The binder covers a surface of the target, a pyrrolo-quinoline quinone repeat domain-containing protein, made of a helix rich in alanine and threonine and the neighboring strands and loops. It is an 87-residue minibinder that meets this surface with its first two helices.

Target sequence: MIGYTPETGATRRTALSTALEQAQGTVHEGIAHLMATGGTLTAVDLEAGEQLWSLETGLTRGSAPVSDGRHVYLTAPDGRLLAVDARSGRLAGHTPSRLGEAGTVAAALPAPVVADGRVYASAPDGTVFAVNGRDPGAW

Starting design: SEEEYERDMRLFRILMRIIRQSMGARGGEQDEEEEEEAEREVMMFLMYLYSIAPERARPEVMREMMRMMRFFEEMRRRRAAFRAAQQ

A model of the two together, with the target as the first chain:
Amino acid sequence: MIGYTPETGATRRTALSTALEQAQGTVHEGIAHLMATGGTLTAVDLEAGEQLWSLETGLTRGSAPVSDGRHVYLTAPDGRLLAVDARSGRLAGHTPSRLGEAGTVAAALPAPVVADGRVYASAPDGTVFAVNGRDPGAW
Amino acid sequence: SEEEYERDMRLFRILMRIIRQSMGARGGEQDEEEEEEAEREVMMFLMYLYSIAPERARPEVMREMMRMMRFFEEMRRRRAAFRAAQQ
Repeated sequence: MIGYTPETGATRRTALSTALEQAQGTVHEGIAHLMATGGTLTAVDLEAGEQLWSLETGLTRGSAPVSDGRHVYLTAPDGRLLAVDARSGRLAGHTPSRLGEAGTVAAALPAPVVADGRVYASAPDGTVFAVNGRDPGAW
Repeated sequence: SEEEYERDMRLFRILMRIIRQSMGARGGEQDEEEEEEAEREVMMFLMYLYSIAPERARPEVMREMMRMMRFFEEMRRRRAAFRAAQQ
């Protein structure tokens, strides 16, 4: 019988997998960051089963988030890259808009990529740029 | 254990709120296969919760099962209405 096994981890992973698909999310060191289609970013401690914070980003068509443990990064339809403090849920910084007001982009953007302290992001026109993930306040 | 049940039920409610918010925001535009898979996974998790629930909490899990069945029926209705409007 599926769902009746004593292996709690496998069943919780199934529910988490659904949330990650429907809400666009990522997991880093037991913390899930889930971006609802309506623009609410929620942090969940998976071991405790508790919500840590939520942030209304205002991004109805933003990218899936990615986390390096200090910040959660996501892109906006207007080409901004945003960094949210992973612990507090407060905006730590964002880049300038690359397409002015986001009015014509309907599709979700690819998630940013984090490597070696740098964050690589795509603008809606497909151009790629990089910033120092350690200092979002300087973006 | 009752502690495990309470933790996993808390997690279920958080994740379901997020799933409902995201699916509801799509207004019936979601893929049928993805929606059916989500329903199966949600119902499997609720069956797990029923299996670990203390006896007195089993009615609570049954109520959640009924709520989620109604939610997915509504999503099917919205999808049907959206497809009809595209004709």

None of these binders has been made or assayed, so every structure and binding effect is a prediction. Each step modifies the working design, the best so far, and its replacements carry forward only where stated.

## Step 1: I18Q

Binder Ile18, in the first helix, rests against target Leu34 and Thr42. Status of I18Q: predicted affinity greatly diminished versus the working design. The variant has no reliable pose, but a likely cost is putting a polar amide against a largely nonpolar patch of strand.

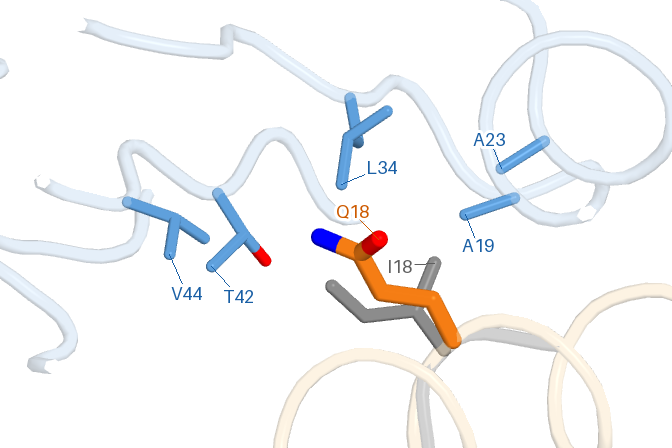
I18Q overlaid on the earlier pose, with the old side chain gray, the new one orange, and target residues including Leu34 and Thr42 blue. Only one of the repeated predictions is pictured each time, with dashes for its possible hydrogen bonds; the text goes by what most predictions agree on, which may be fewer bonds.

## Step 2: D8Q+Y48S

Binder Asp8 forms a salt bridge with target Arg12, while Tyr48, in the binder's second helix, lies against target Thr8 and Thr11. The predicted outcome of D8Q+Y48S for engagement of the target is a loss. The binder's placement becomes uncertain. Losing either the charge pair or the aromatic surface could be responsible.

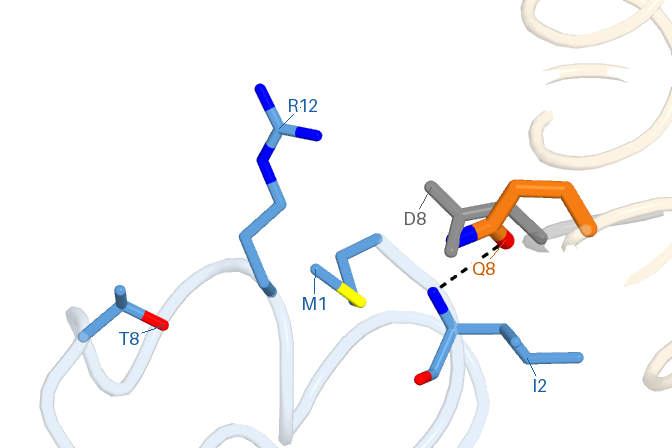
D8Q near target Thr8 and Arg12.

## Step 3: Y48W

Binder Tyr48, which touches target Thr8 and Thr11, becomes tryptophan. With Y48W, the binder is predicted to underperform the working design. No dependable contacts emerge. An aromatic ring alone seems insufficient here, and tyrosine's size or hydroxyl may matter.

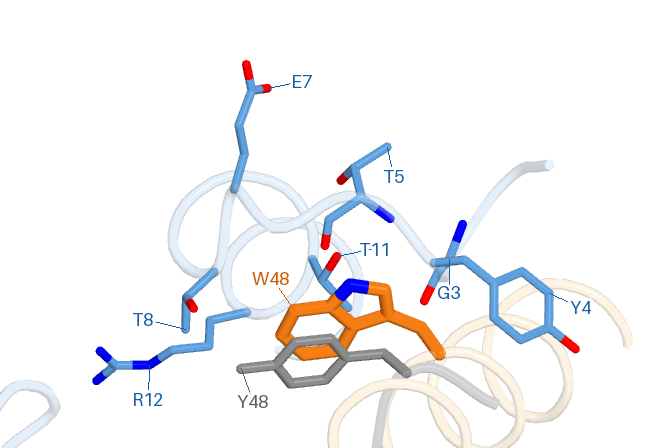
Y48W overlaid on the earlier pose, near target Tyr4, Thr8 and Thr11.

## Step 4: R10H+F45L

Binder Arg10 hydrogen-bonds to the backbone of target Ala48, and binder Phe45 sits against target Thr11, Arg12 and Ala15. Status of R10H+F45L: computed affinity sharply diminished versus the working design. The complex is too uncertain to inspect. Histidine has less reach than arginine and leucine less surface than phenylalanine, so either could contribute.

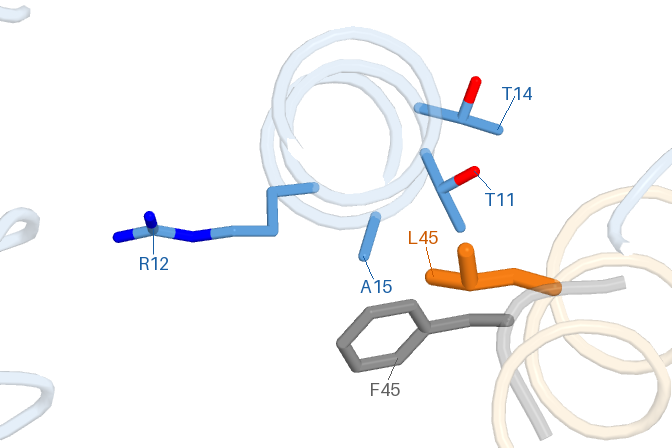
F45L overlaid on the earlier pose, beside target Thr11, Arg12 and Ala15.

## Step 5: L11E

Binder Leu11 lies over Gly49 of the target. The modelled outcome of L11E for engagement is a large loss, and the variant cannot be placed with confidence. Glycine leaves the target's backbone open to close approach, and a carboxylate there would probably shed water without adequate compensation.

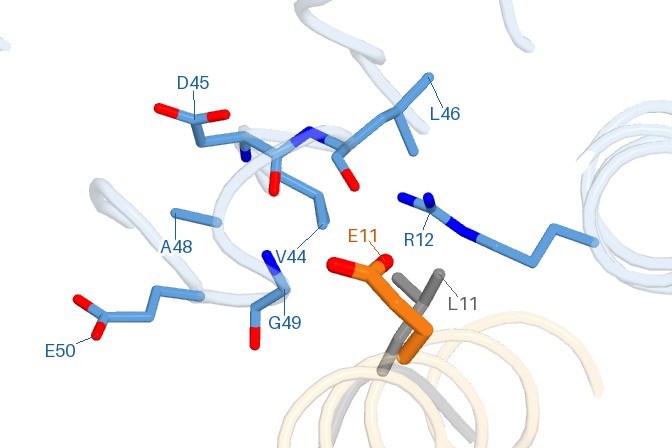
L11E overlaid on the earlier pose, near target Val44, Leu46 and Gly49.

## Step 6: L11Y

The same binder leucine, over target Gly49, becomes tyrosine. Assessed with L11Y, the binder is expected to underperform the working design by far. No trustworthy pose results. Taken with glutamate, this suggests a snug nonpolar site that accommodates neither a charge nor a bulky ring.

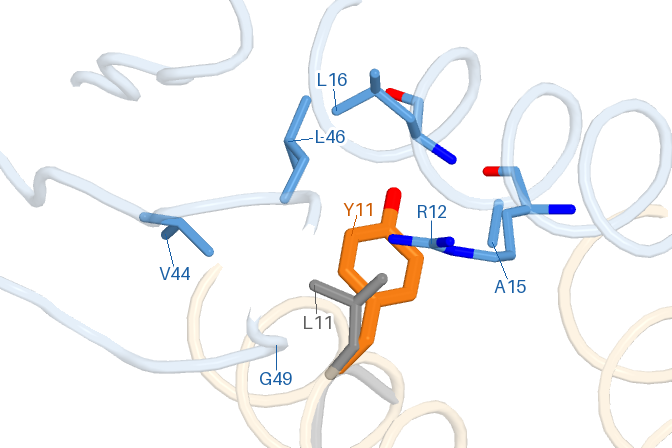
L11Y overlaid on the earlier pose, among target Leu16, Leu46 and Gly49.

## Step 7: R10M+L15E

Binder Arg10 bonds to the backbone of target Ala48, and binder Leu15 covers Ala15 and Ala19 on the target helix. Status of R10M+L15E: predicted affinity far below that of the working design. The binding geometry is unresolved. Methionine cannot donate arginine's hydrogen bond, and glutamate brings charge to a surface of methyl groups; either or both may explain the drop.

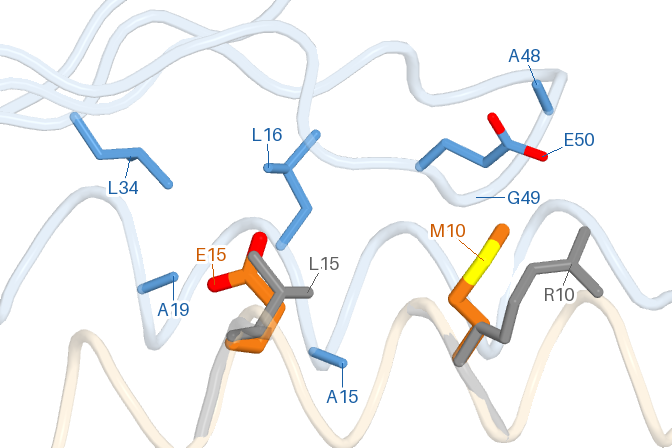
R10M+L15E overlaid on the earlier pose, with target Ala15, Ala19 and Ala48.

## Step 8: I18V

Binder Ile18, against target Leu34 and Thr42, is shortened by one carbon. The predicted outcome of I18V for engagement is an improvement, and it enters the working design.

Val18 keeps target Leu34 and exchanges Thr42 for Ala23 and Ala36. Elsewhere, binder Ala38 now meets target Gln22. Unlike glutamine, valine preserves a branched nonpolar surface, and its smaller size may let the binder settle between the target's helix and strands.

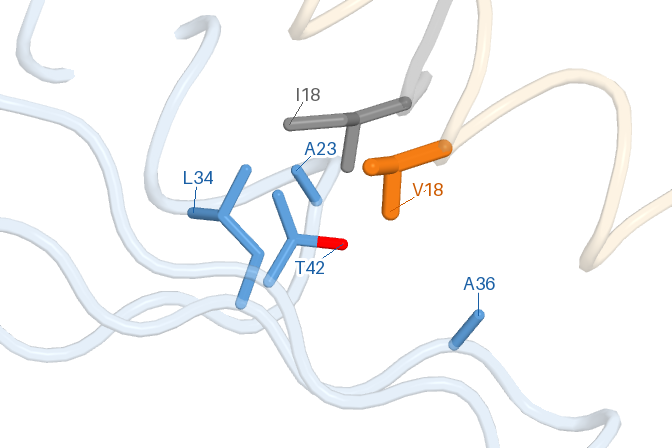
I18V among target Ala23, Leu34, Ala36 and Thr42.

## Step 9: M44Q+Y48L

Binder Met44 only grazes target Thr14 and Thr18, while binder Tyr48 now rests on target Thr11, Arg12 and Ala15. With M44Q+Y48L, the binder is computed to underperform the working design.

Neither new side chain holds a consistent contact, and the pose shifts. The first helix gains contacts with target Thr8, Arg12 and Ala15 but loses others with Ala23, Leu34 and Ala36. Removing the tyrosine ring may let the binder slide, although the glutamine's share is unknown.

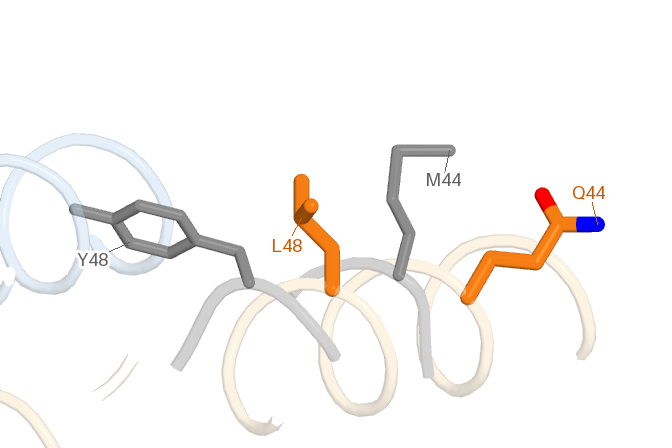
M44Q+Y48L with the old binder overlaid on the new pose and no target residue near enough to draw.

## Step 10: R7W

Binder Arg7 lies along target Glu47, Ala48 and Arg12, despite sharing the last one's positive charge. Status of R7W: modelled affinity greatly diminished versus the working design. The variant finds no convincing placement. A rigid indole may fit this charged edge much less well than a flexible arginine.

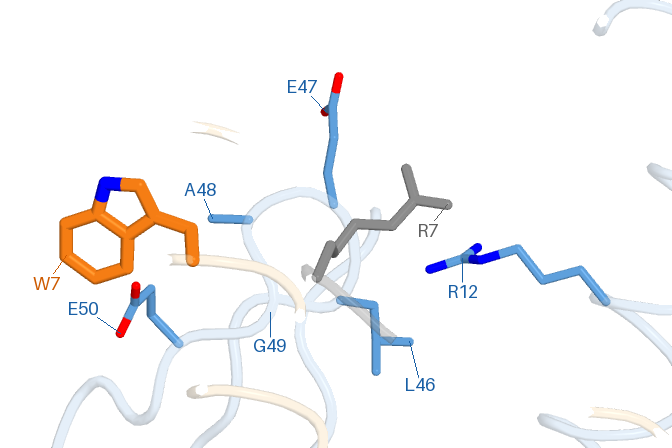
R7W overlaid on the earlier pose, beside target Arg12, Glu47 and Ala48.

## Step 11: Q21E+M44Y

Binder Gln21 brushes target Ala36 and Thr40, and binder Met44 is similarly loose against target Thr14 and Thr18. The computed outcome of Q21E+M44Y for engagement is an improvement, so both join I18V in the working design.

Glu21 sits against target Ala36 and Gly38 and hydrogen-bonds to the backbone and side chain of Thr40, despite the like charge of target Glu56 nearby. Tyr44 covers target Thr14 and Ala15. Filling out these marginal contacts plausibly explains the gain, but neither replacement can be credited alone.

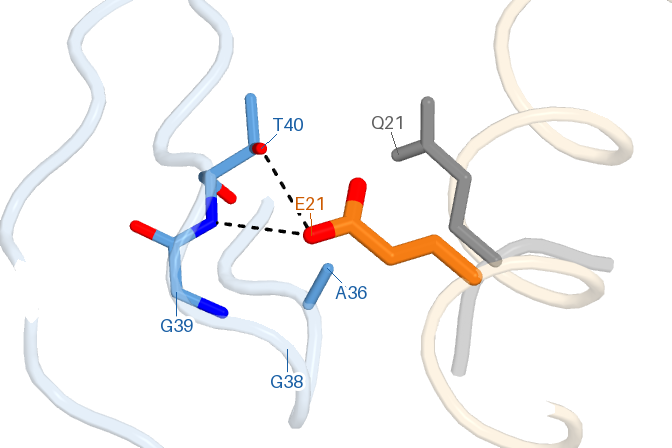
Q21E beside target Ala36, Gly38 and Thr40.

## Step 12: I14V+I19M

Binder Ile14 contacts target Val44 and Gln51, and binder Ile19 contacts target Gln22 and Ala23. Assessed with I14V+I19M, the binder is predicted to fall far short of the working design.

Val14 only skims the strands, and Met19 has no stable partner. Binder Leu15 loses target Leu20, and binder Glu29 loses its salt bridge to target Arg61. Packing appears to loosen at both positions, so the trimming that suits position 18 may not transfer to position 14.

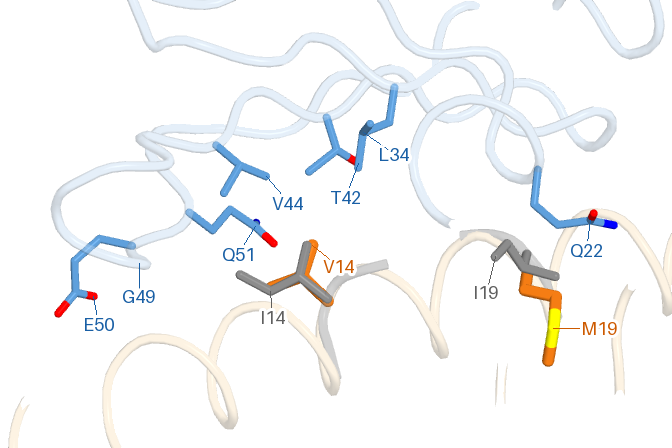
I14V+I19M with target Gln22, Val44 and Gln51.

## Step 13: F45Y

Binder Phe45 now occupies a patch formed by target Ala15, Leu16 and Ala19. Status of F45Y: predicted affinity diminished versus the working design.

Tyr45 lies instead on target Thr11, Arg12 and Ala15. The salt bridge from binder Glu29 to target Arg61 disappears, as does the hydrogen bond from binder Glu41 to target Gln22. The added hydroxyl probably suits the nonpolar patch poorly and displaces the ring.

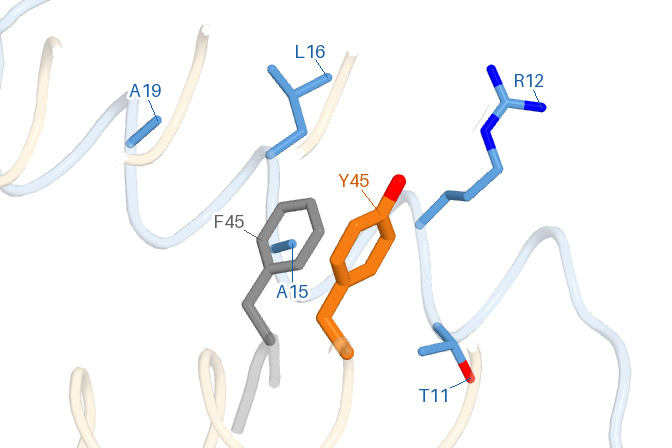
F45Y near target Thr11, Arg12, Ala15, Leu16 and Ala19.

## Step 14: F45W

Binder Phe45, on target Ala15, Leu16 and Ala19, becomes tryptophan. The expected outcome of F45W for engagement is a loss.

Trp45 touches target Thr14 and Ala15, leaving Leu16 and Ala19. Contacts along the first helix rearrange, with binder Leu11 gaining target Arg12 and losing Leu46. Like tyrosine, tryptophan seems too large for the place phenylalanine occupies.

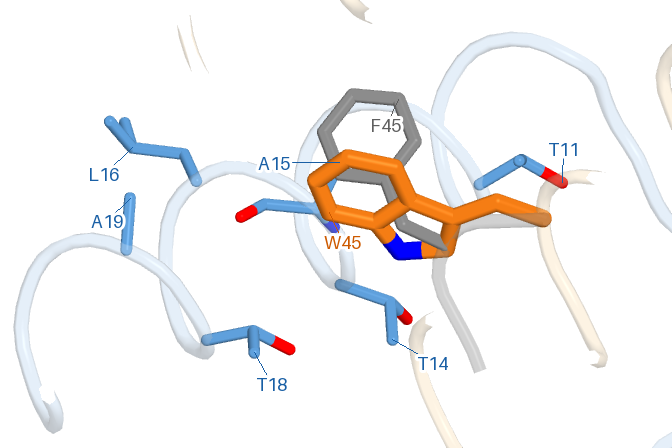
F45W near target Thr14, Ala15, Leu16 and Ala19.

## Step 15: I19N

Binder Ile19 leans on Gln22 and Ala23 of the target helix. With I19N, the modelled binder underperforms the working design.

Asn19 scarcely reaches those residues, while binder Leu15 and Val18 lose target Leu20 and Ala23, respectively. Since methionine also fails to hold this contact, isoleucine's branched shape may matter along with its nonpolar character.

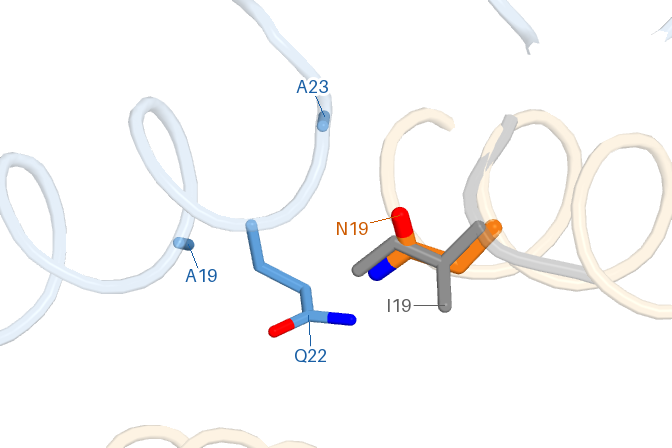
I19N beside target Ala19, Gln22 and Ala23.

## Step 16: L15S

Binder Leu15 spans Ala19 and Leu20 on the target helix and Leu34 on a target strand. Status of L15S: computed affinity steeply diminished versus the working design. No pose is firm enough to interpret. Serine probably leaves a gap in this nonpolar junction, and a need for nonpolar bulk also fits the earlier variant containing L15E.

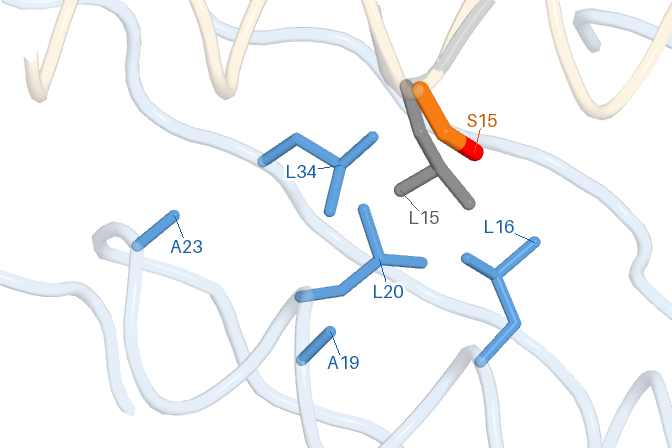
L15S among target Ala19, Leu20 and Leu34.

## Step 17: I19Q+Y48D

Binder Ile19 touches target Gln22 and Ala23, and binder Tyr48 spreads across target Ala10, Thr11, Arg12 and Ala15. The predicted outcome of I19Q+Y48D for engagement is a large loss. Where the variant sits is unclear. Both replacements trade packing surface for polarity, which may loosen both helices at once.

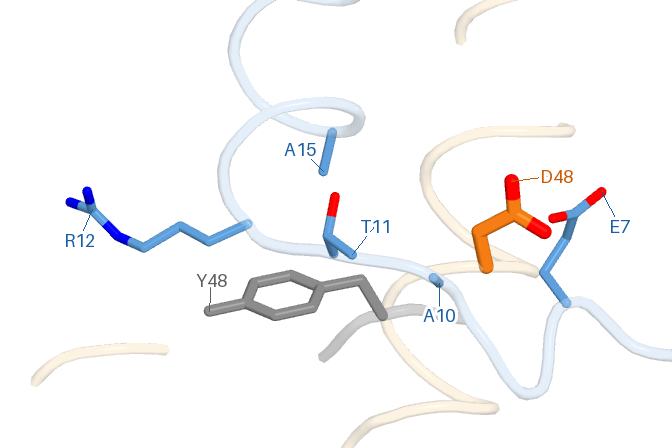
Y48D overlaid on the earlier pose, near target Ala10, Thr11, Arg12 and Ala15.

## Step 18: E41A

Binder Glu41 contacts target Thr18 and Gln22, hydrogen-bonds to the latter, and lies near the negative charge of target Glu21. Assessed with E41A, the binder is predicted to outperform the working design by a wide margin, and the replacement is kept.

Ala41 still touches target Thr18, and binder Tyr44 gains a hydrogen bond to the backbone of target Thr11. Relief of charge repulsion probably outweighs the lost bond to Gln22. Alanine's small size and preference for helices may also help.

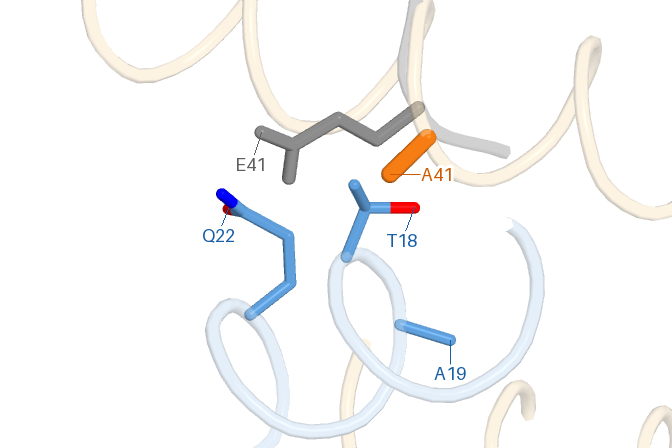
E41A beside target Thr18, Ala19 and Gln22.

## The resulting design

The best design overall is I18V+Q21E+E41A+M44Y. It is predicted to bind far better than the start, and its interface is modelled with confidence.

Final sequence: SEEEYERDMRLFRILMRVIRESMGARGGEQDEEEEEEAERAVMYFLMYLYSIAPERARPEVMREMMRMMRFFEEMRRRRAAFRAAQQ

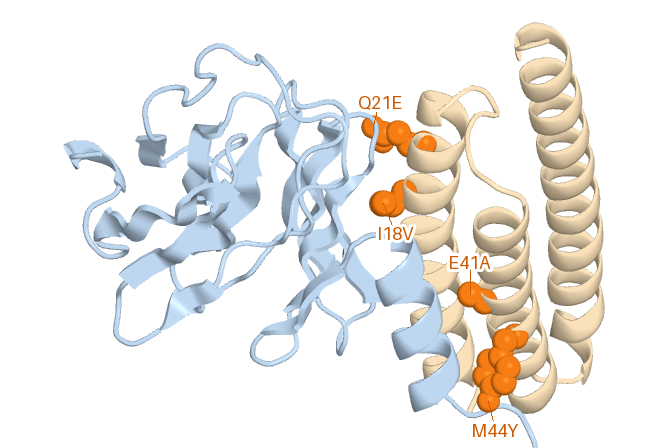
The whole final complex, with the target pale blue, the binder pale orange, and side chains that differ from the start as orange spheres.

## What this target wants

On the binder's first helix, the predictions favor a closely fitted aliphatic face: Leu11 over target Leu46 and Gly49, Ile14 on the strands, Leu15 and Val18 between helix and strand, and Ile19 against target Gln22 and Ala23. Charged binder residues border it, with Arg7 beside target Glu47, Asp8 paired with target Arg12, Arg10 with target Glu50, and Glu29 with target Arg61. Binder Glu21 adds hydrogen bonds to target Thr40.

On the second helix, they favor a small, neutral residue at position 41, phenylalanine at 45, and tyrosines at 44 and 48 across the start of the target helix. Support for binder positions 8, 10, 14, 21 and 44 comes from paired replacements, and for position 29 from contacts alone, so those preferences are less certain.

The predictions disfavor polar or charged side chains in the aliphatic face, bulky rings at binder positions 7 and 11, larger rings at 45 and 48, and an acidic side chain at 41 facing the target's Glu21.